# Reading a nanobody interface on a HEPN domain protein

A glutamine projects from a helix of the target, a HEPN domain-containing protein from the TACK group, and the nanobody's first two binding loops, CDR1 and CDR2, gather around it.

Target sequence: MRRGAFNRELHRTAVSSQSERDARVREHMEMAEQYLARAFEHLERKDPYDAAEKIWAAVRHATIALAEKYLGTASPPEGWTWRRFVKEAFVKAGLSEREAEELAAYFIEVRKSLHGDCFYGLFYEESEHKPLMDRAKQYIELVNRLLEKAP

Starting nanobody: QVQLQESGGGLVQAGGSLRLSCTTSGLNFDDYSMSWFRQAPGEEREFVGAIIPLVDFTDYADSVKGRFTISRDNAKNTFYLQMNSLKTEDTAVYYCAADRAGSLTKASDYDYWGQGTQVTVSS

Predicted starting complex, target first:
Amino acid sequence: MRRGAFNRELHRTAVSSQSERDARVREHMEMAEQYLARAFEHLERKDPYDAAEKIWAAVRHATIALAEKYLGTASPPEGWTWRRFVKEAFVKAGLSEREAEELAAYFIEVRKSLHGDCFYGLFYEESEHKPLMDRAKQYIELVNRLLEKAP
Amino acid sequence: QVQLQESGGGLVQAGGSLRLSCTTSGLNFDDYSMSWFRQAPGEEREFVGAIIPLVDFTDYADSVKGRFTISRDNAKNTFYLQMNSLKTEDTAVYYCAADRAGSLTKASDYDYWGQGTQVTVSS
């Protein structure tokens, strides 16, 4: 086996896999930004239930983009909770364990409070839910920055 | 009404340090991303660094990483840029900026700006 031919084959495969992953990551982030914008349009029209579901979608897509980039998968491996999965993605992206746990807790709270209680449970309380929706802007921007810094 | 005011600029020798302050009014720090930009004569504004209130995440331009540190003091409504190991290339007018949403690195995304403070690094 020629050394140069083997090395070129590995290089081409690595470039192709990275290119395909980068496309999926980009698509998820585009959806996250679109859902974020639509969510705030719903809030302007005083429709907080649809807004809450759009915020969940935005946060979910951004989180999947991060996990695809840094963990190579869109969903938790067997035996992992979503909380652990999100935390590990942020740790791999360079955040401290404490920071990553805080962001994972935010993801779980959005899923429970906005997706579950607000959208499906028809329970909306502005003093409780609006801050969670507003914080999604910062979450998505933070993910954008971590993705831009990835090799 | 949101207002930002920079202070702390001046003349410093290369290798020295300087701390810039951005005093804010009319905004809640937990709701805004805060950034520093700089502009040298004849050039466009350049991103220097930013802080996102969520987990106090900071990010920096490659040219200043490891030398500059961003922090904030919510009690004083003040946002800081600590500049160490200064180089002549750091000479510029420094601006603080605030935005509720948008890209941290794009100057066009920021709604609120200070008037700027001059930093001059002599050799």
């Amino acid at each position: 086996m020629r050394r140069g031919a083997f090395n070129r084959e590995l290089h081409r495969t690595a470039v192709s896999s990275q290119s395909e992953r980068d496309a999926r990551v980009r698509e998820h982030m585009e959806m996250a930004e679109q859902y974020l914008a639509r969510a705030f349009e719903h809030l302007e029209r005083k429709d907080p239930y649809d807004a809450a579901e759009k915020i969940w979608a935005a946060v979910r897509h951004a989180t999947i983009a991060l996990a695809e980039k840094y963990l190579g998968t869109a969903s938790p491996p067997e035996g992992w909770t979503w909380r652990r999965f999100v935390k590990e993605a942020f740790v791999k992206a360079g955040l401290s364990e404490r920071e990553a746990e805080e962001l994972a807790a935010y993801f779980i709270e959005v899923r429970k409070s906005l997706h579950g209680d607000c959208f499906y449970g028809l329970f909306y309380e502005e003093s409780e839910h609006k801050p969670l929706m507003d914080r999604a802007k910062q979450y998505i921007e933070l993910v954008n920055r971590l993705l831009e810094k990835a090799p | 009404q949101v207002q930002l005011q920079e202070s702390g600029g001046g003349l410093v020798q290369a290798g020295g340090s300087l701390r810039l302050s951005c005093t804010t009014s009319g905004l809640n720090f937990d709701d805004y991303s805060m950034s520093w930009f700089r502009q040298a004569p004849g050039e466009e504004r350049e991103f220097v660094g930013a802080i996102i209130p969520l987990v106090d995440f900071t990010d920096y331009a490659d040219s200043v990483k490891g030398r500059f540190t961003i922090s904030r003091d919510n009690a004083k409504n003040t946002f800081y840029l600590q500049m160490n190991s200064l180089k002549t290339e750091d000479t510029a007018v420094y601006y603080c900026a605030a935005d509720r949403a948008g890209s941290l690195t794009k100057a066009s995304d920021y709604d609120y700006w200070g008037q700027g403070t001059q930093v001059t690094v002599s050799s």

All structures and outcomes here are computed predictions, plausible but untested by experiment. Residues are numbered sequentially along each chain, without an antibody numbering scheme.

That glutamine is target Gln138, and binder Ile52, Pro53 and Leu54 rest against it. Each candidate is built from, and compared with, the best design so far, called the parent sequence.

## CDR2 and the target helices

Problem: How should L54Y/D59E/G102A rank against the parent sequence?

Solution: Far below it in predicted binding, with no reliable placement on the target. Binder Leu54 originally nestles among target Leu103, Arg135, Gln138 and Tyr139, while binder Asp59 forms salt bridges to target Arg145 and Lys149. Larger side chains may disturb either arrangement.

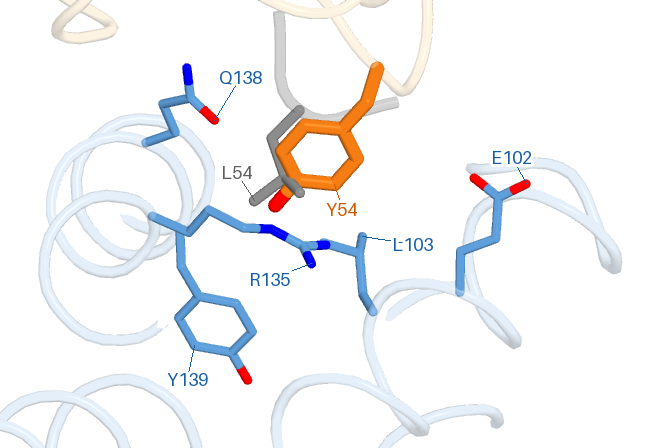
L54Y near target Leu103, Gln138 and Tyr139, with the old side chain gray, the new one orange and target residues blue. These views use one predicted model apiece and draw its polar contacts as dashes; some don't hold up in repeat predictions, and the text doesn't count them.

Problem: Following L54F/F57E, how does the binder compare?

Solution: It is predicted to bind far worse, and its position is uncertain. Binder Phe57 normally covers target Leu95, Leu142 and Leu146, probably poor surroundings for a charged glutamate. A ring at binder position 54 may add crowding.

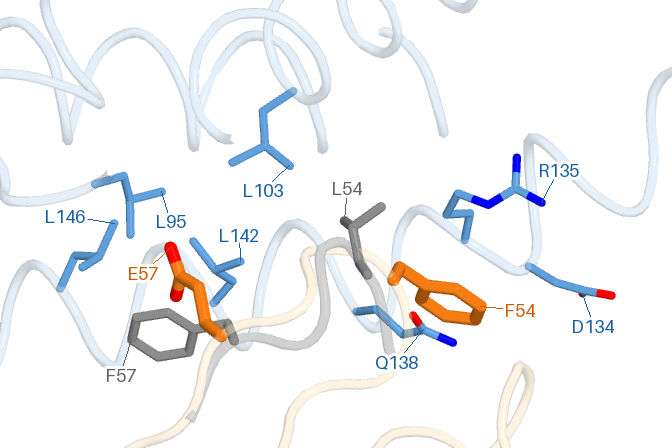
L54F/F57E laid onto the parent pose, near target Leu95, Leu103 and Leu142.

Problem: Does P53D/F57W improve or worsen binding?

Solution: It greatly worsens predicted binding, leaving no convincing complex. Binder Pro53 leans on target Gln138 and may stiffen CDR2. Losing that restraint, or forcing tryptophan against the target leucines, could be responsible.

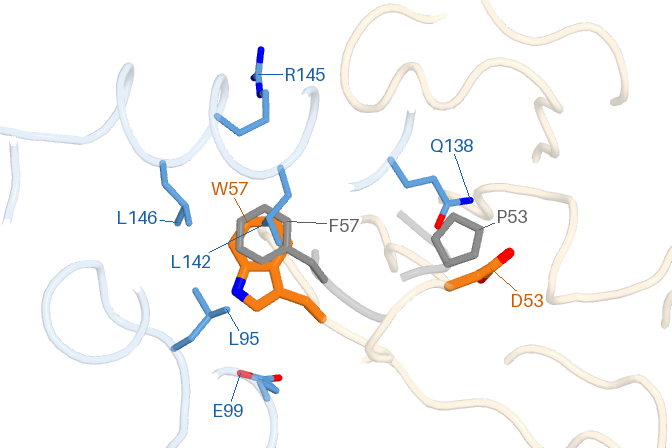
P53D/F57W with target Leu95, Gln138 and Leu142.

## Where the three loops meet the target

Problem: Where does V55A/R100K rank against the parent sequence?

Solution: Above it in predicted binding, so both replacements carry forward. Binder Val55 touched target Glu99, Glu102 and Leu103; alanine keeps the leucine contact and adds a backbone hydrogen bond to target Arg98. Binder Arg100 sat near positively charged target Lys137, whereas lysine merely brushes target Gln138.

Some contacts disappear elsewhere, but binder Leu54 reaches target Tyr106, and binder Ser33 and Tyr60 gain hydrogen bonds to target Gln138 and Arg145, respectively. Closer seating, reduced repulsion or both may explain the gain.

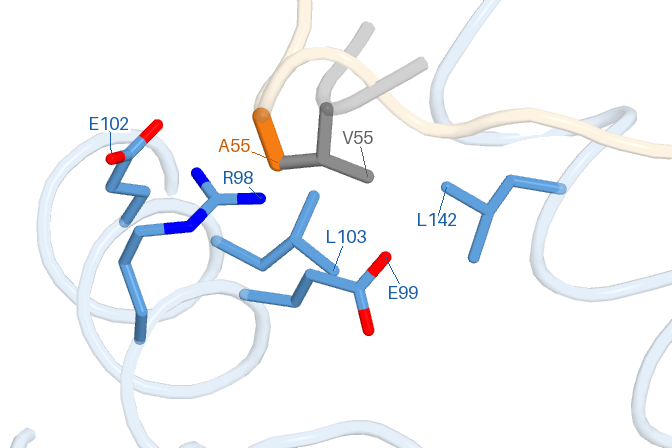
V55A beside target Arg98, Glu99, Glu102 and Leu103.

Problem: How does the candidate carrying S33V/S103L compare?

Solution: It is expected to bind worse. Binder Ser33 and Ser103 hydrogen-bond to target Gln138 and Glu141, respectively. Their nonpolar replacements lose those bonds and the nanobody shifts, suggesting that this polar surface prefers polar partners.

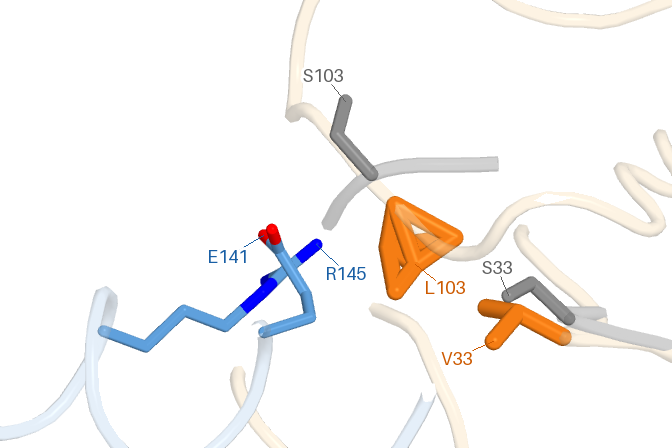
S33V/S103L with target Glu141 and Arg145, the old binder laid onto the new pose.

Problem: Does S33A/I52T/P53V help or hurt binding?

Solution: It hurts predicted binding severely, and no dependable pose emerges. All three original residues contact target Gln138, so changing them together probably dismantles the cradle around it.

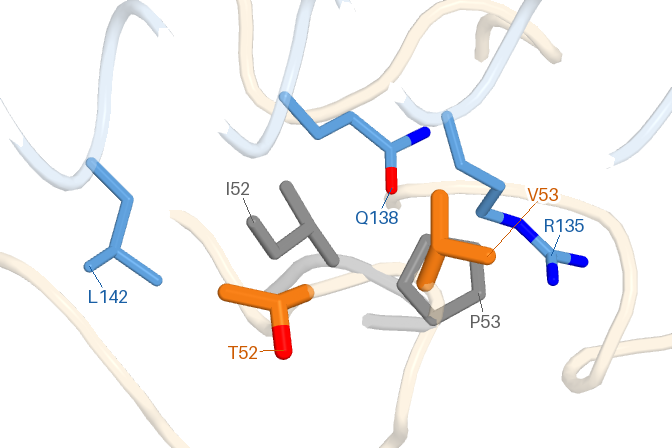
I52T/P53V laid onto the parent pose, near target Arg135, Gln138 and Leu142.

Problem: How should D30E/F57I/T105S be ranked?

Solution: About level in predicted binding, and the parent sequence stays. Binder Glu30 keeps a backbone hydrogen bond to target Arg135, binder Ile57 still touches target Leu142, and binder Ser105 preserves hydrogen bonding to target Glu141. Each replacement seems to conserve the useful chemistry.

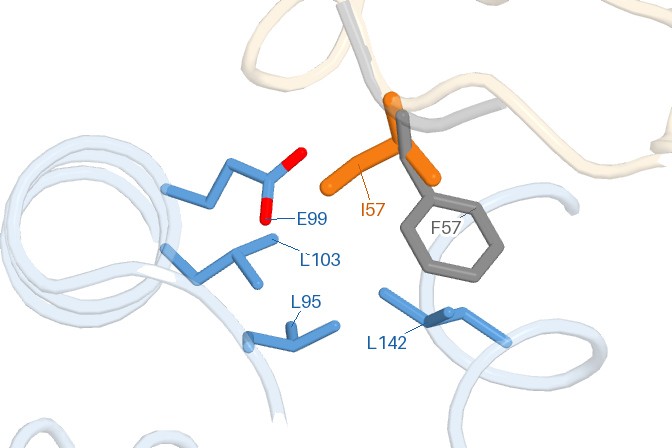
F57I among target Leu95, Glu99, Leu103 and Leu142.

Problem: After P53I/L54N/D56Y, how does the binder fare?

Solution: It is predicted to bind far worse, with no trustworthy placement. Binder Asp56 has no steady contact to lose. Likelier causes are removing the proline and putting polar asparagine into the pocket lined by target Leu103, Tyr106 and Tyr139.

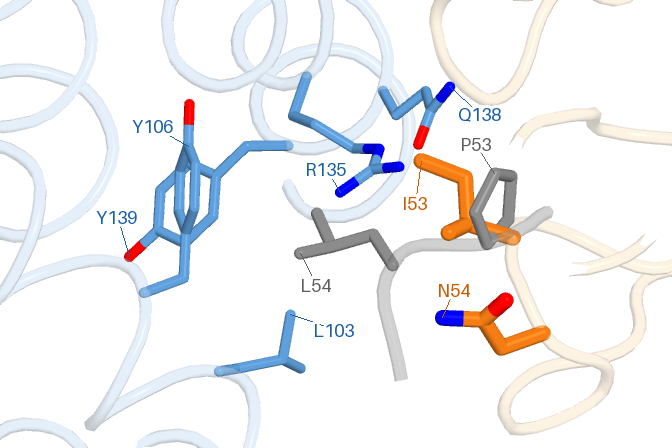
P53I/L54N laid onto the parent pose, near target Leu103, Tyr106 and Gln138.

## Around target Glu141 and Arg145

Problem: Is binding improved or worsened by D59E/T105I?

Solution: Worsened, according to the prediction. Binder Glu59 touches target Arg145 but loses aspartate's salt bridge, suggesting that reach matters as well as charge. Binder Ile105 also gives up threonine's hydrogen bonds to target Glu141.

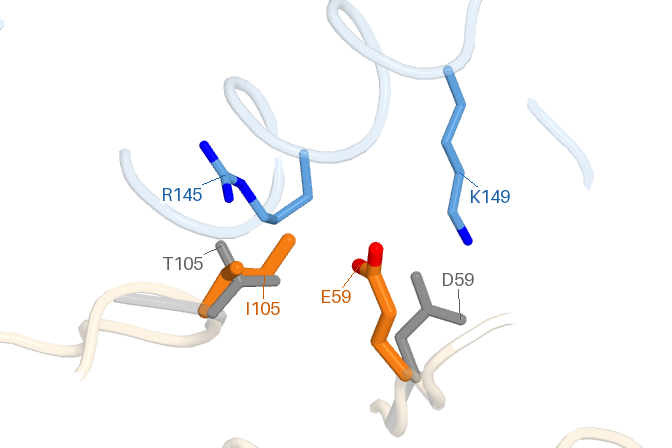
D59E/T105I with target Arg145 and Lys149, the old binder laid onto the new pose.

Problem: Where should F57Y/D99T/L104W stand against the parent sequence?

Solution: Above it in modelled binding, and all three replacements carry forward. Binder Trp104 loses leucine's backbone hydrogen bond but spreads beyond target Glu141 and Arg145 onto Gln138 and Leu142. Binder Tyr57 keeps its leucine contacts and adds target Glu99, while binder position 99 has no steady contact before or after. Broader packing plausibly outweighs the hydrogen bonds lost here and nearby, though no single replacement can be credited.

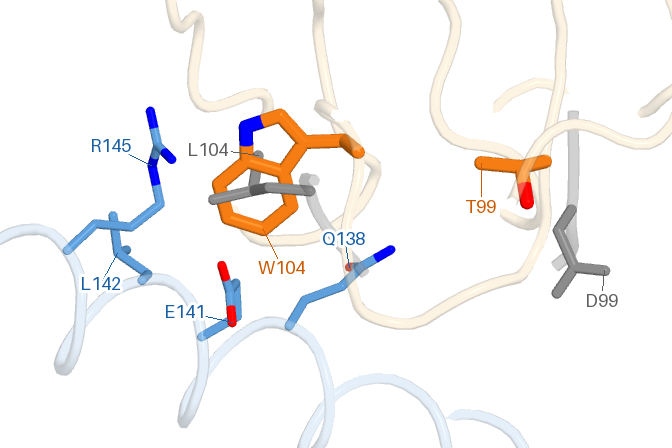
D99T/L104W with target Gln138, Glu141, Leu142 and Arg145.

Problem: Following I52L/D56G/S103E, how does binding compare?

Solution: It is predicted to be comparable, so the parent sequence remains. Binder Leu52 still meets target Gln138, and binder position 56 only grazes the surface. Binder Glu103 brings a like charge near target Glu141, perhaps offset by added packing and a new hydrogen bond from binder Thr105 to target Arg145.

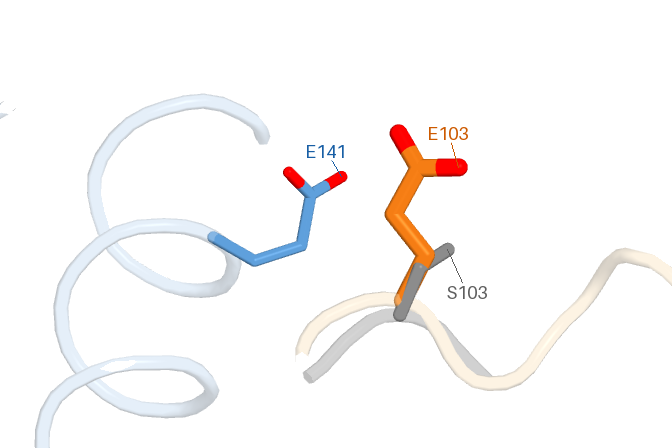
S103E beside target Glu141.

## Along CDR2

Problem: Does L54I/Y57M/D59L improve or worsen binding?

Solution: It sharply worsens computed binding, leaving the pose unresolved. Leucine cannot reproduce binder Asp59's salt bridge to target Arg145. Isoleucine's different branching and methionine's flexibility may also spoil the fit, although both are hydrophobic.

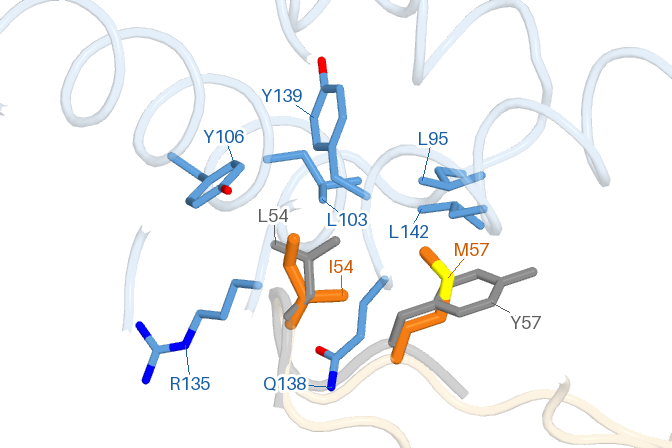
L54I/Y57M among target Leu95, Leu103, Tyr106 and Leu142.

Problem: How should L54F/T58F/D59E rank?

Solution: Far below the parent sequence in predicted binding, without a credible complex. Binder Thr58 only skims target Glu99. The other two replacements each appeared in earlier losing candidates, consistent with an overfilled pocket and a misplaced charge.

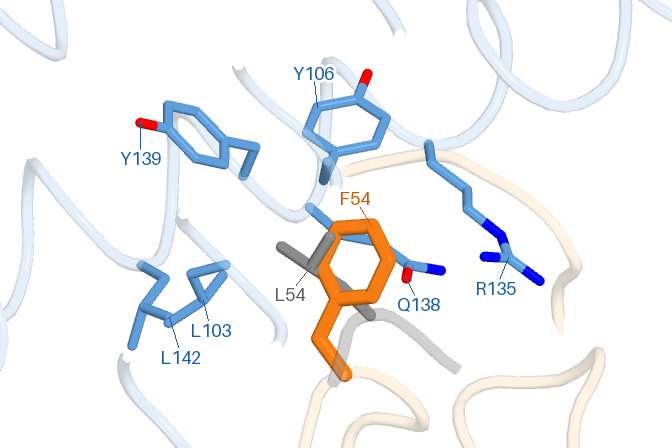
L54F among target Leu103, Tyr106, Gln138 and Tyr139.

Problem: With L54N/Y57N/S103G, how does the candidate compare?

Solution: It is expected to bind far worse and cannot be placed reliably. Binder Leu54 and Tyr57 cover target Leu103, Leu95 and Leu142 between them, which small, polar asparagines would probably do poorly. Binder Ser103 has little contact to lose.

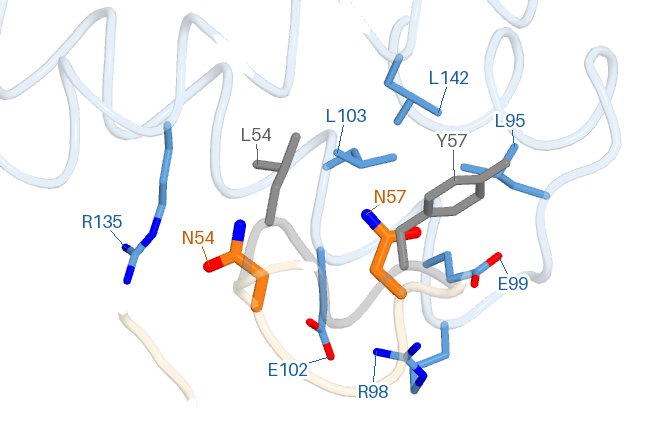
L54N/Y57N laid onto the parent pose, near target Leu95, Leu103 and Leu142.

Problem: Does D56T/Y57R/D59R help or hurt?

Solution: It greatly hurts predicted binding, with no settled pose. Arginine at binder position 59 would turn attraction to target Arg145 into repulsion, and at 57 it would bring charge against the target leucines.

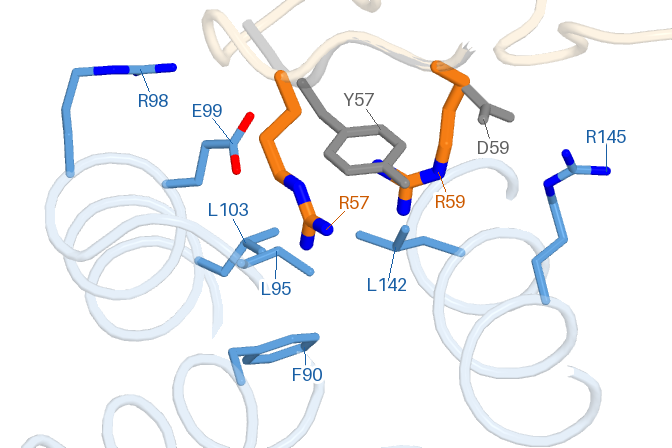
Y57R/D59R laid onto the parent pose, near target Leu95, Leu142 and Arg145.

Problem: Where does D56V/D59N rank?

Solution: Far below the parent sequence in computed binding, its placement uncertain. Asparagine resembles binder Asp59 in shape but lacks the charge that pairs with target Arg145. That loss is a likely cause, although valine at binder position 56 could also distort the loop.

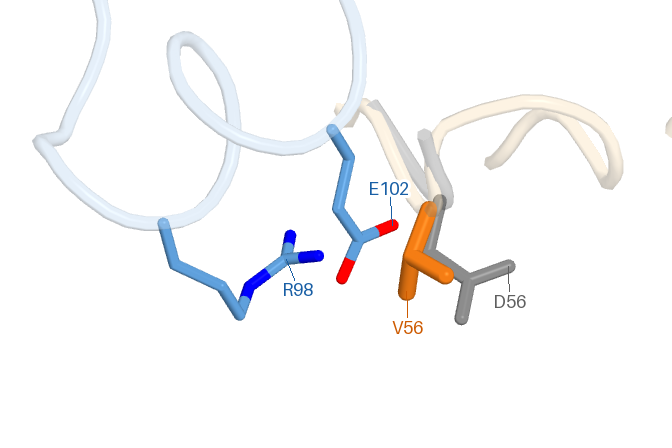
D56V laid onto the parent pose, near target Arg98 and Glu102.

Problem: Following A55V/Y57F/T99D, how does the binder compare?

Solution: It is predicted to bind far worse. Restoring these starting residues removes binder Ala55's backbone bond to target Arg98. Binder Leu54 loses target Tyr106 and binder Trp104 loses target Gln138, although binder Asp59 regains its salt bridge to target Lys149. Tryptophan alone evidently cannot sustain the gains, which may depend on how CDR2 sits.

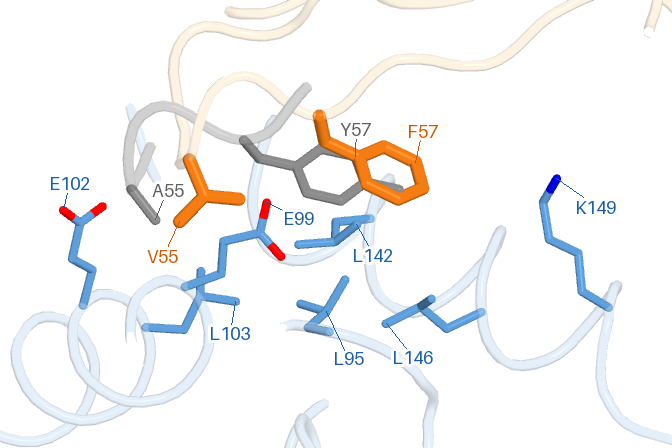
A55V/Y57F among target Leu95, Glu99, Leu103 and Leu142.

## The whole interface

The best design carries V55A/F57Y/D99T/R100K/L104W. It is predicted to bind far better than the start, with a confidently modelled interface.

Final nanobody: QVQLQESGGGLVQAGGSLRLSCTTSGLNFDDYSMSWFRQAPGEEREFVGAIIPLADYTDYADSVKGRFTISRDNAKNTFYLQMNSLKTEDTAVYYCAATKAGSWTKASDYDYWGQGTQVTVSS

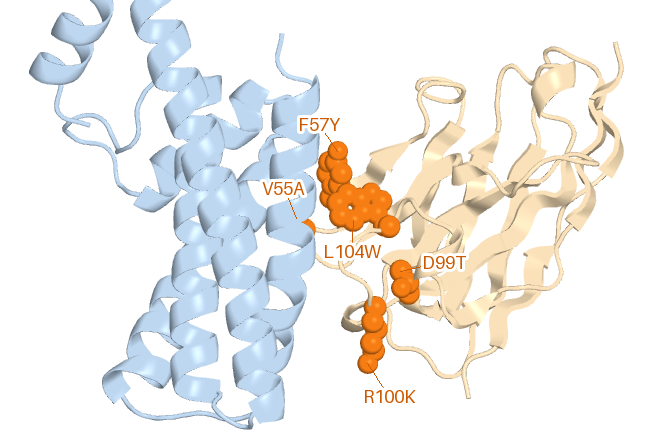
The final complex, target pale blue and binder pale orange, with side chains that differ from the start as orange spheres.

The predictions favor surrounding target Gln138 with a hydrogen-bonding serine at binder position 33, an aliphatic side chain at 52, proline at 53 and leucine at 54. They favor small alanine at binder position 55, tyrosine or another largely hydrophobic residue at 57 over target Leu142, and aspartate at binder position 59 facing target Arg145. Broad binder Trp104 covers the neighboring helix surface.

They argue against reshaping binder Leu54, lengthening or neutralizing binder Asp59, and placing charged or small polar residues at binder position 57. Because every candidate combines replacements, these preferences remain inferences from recurring patterns.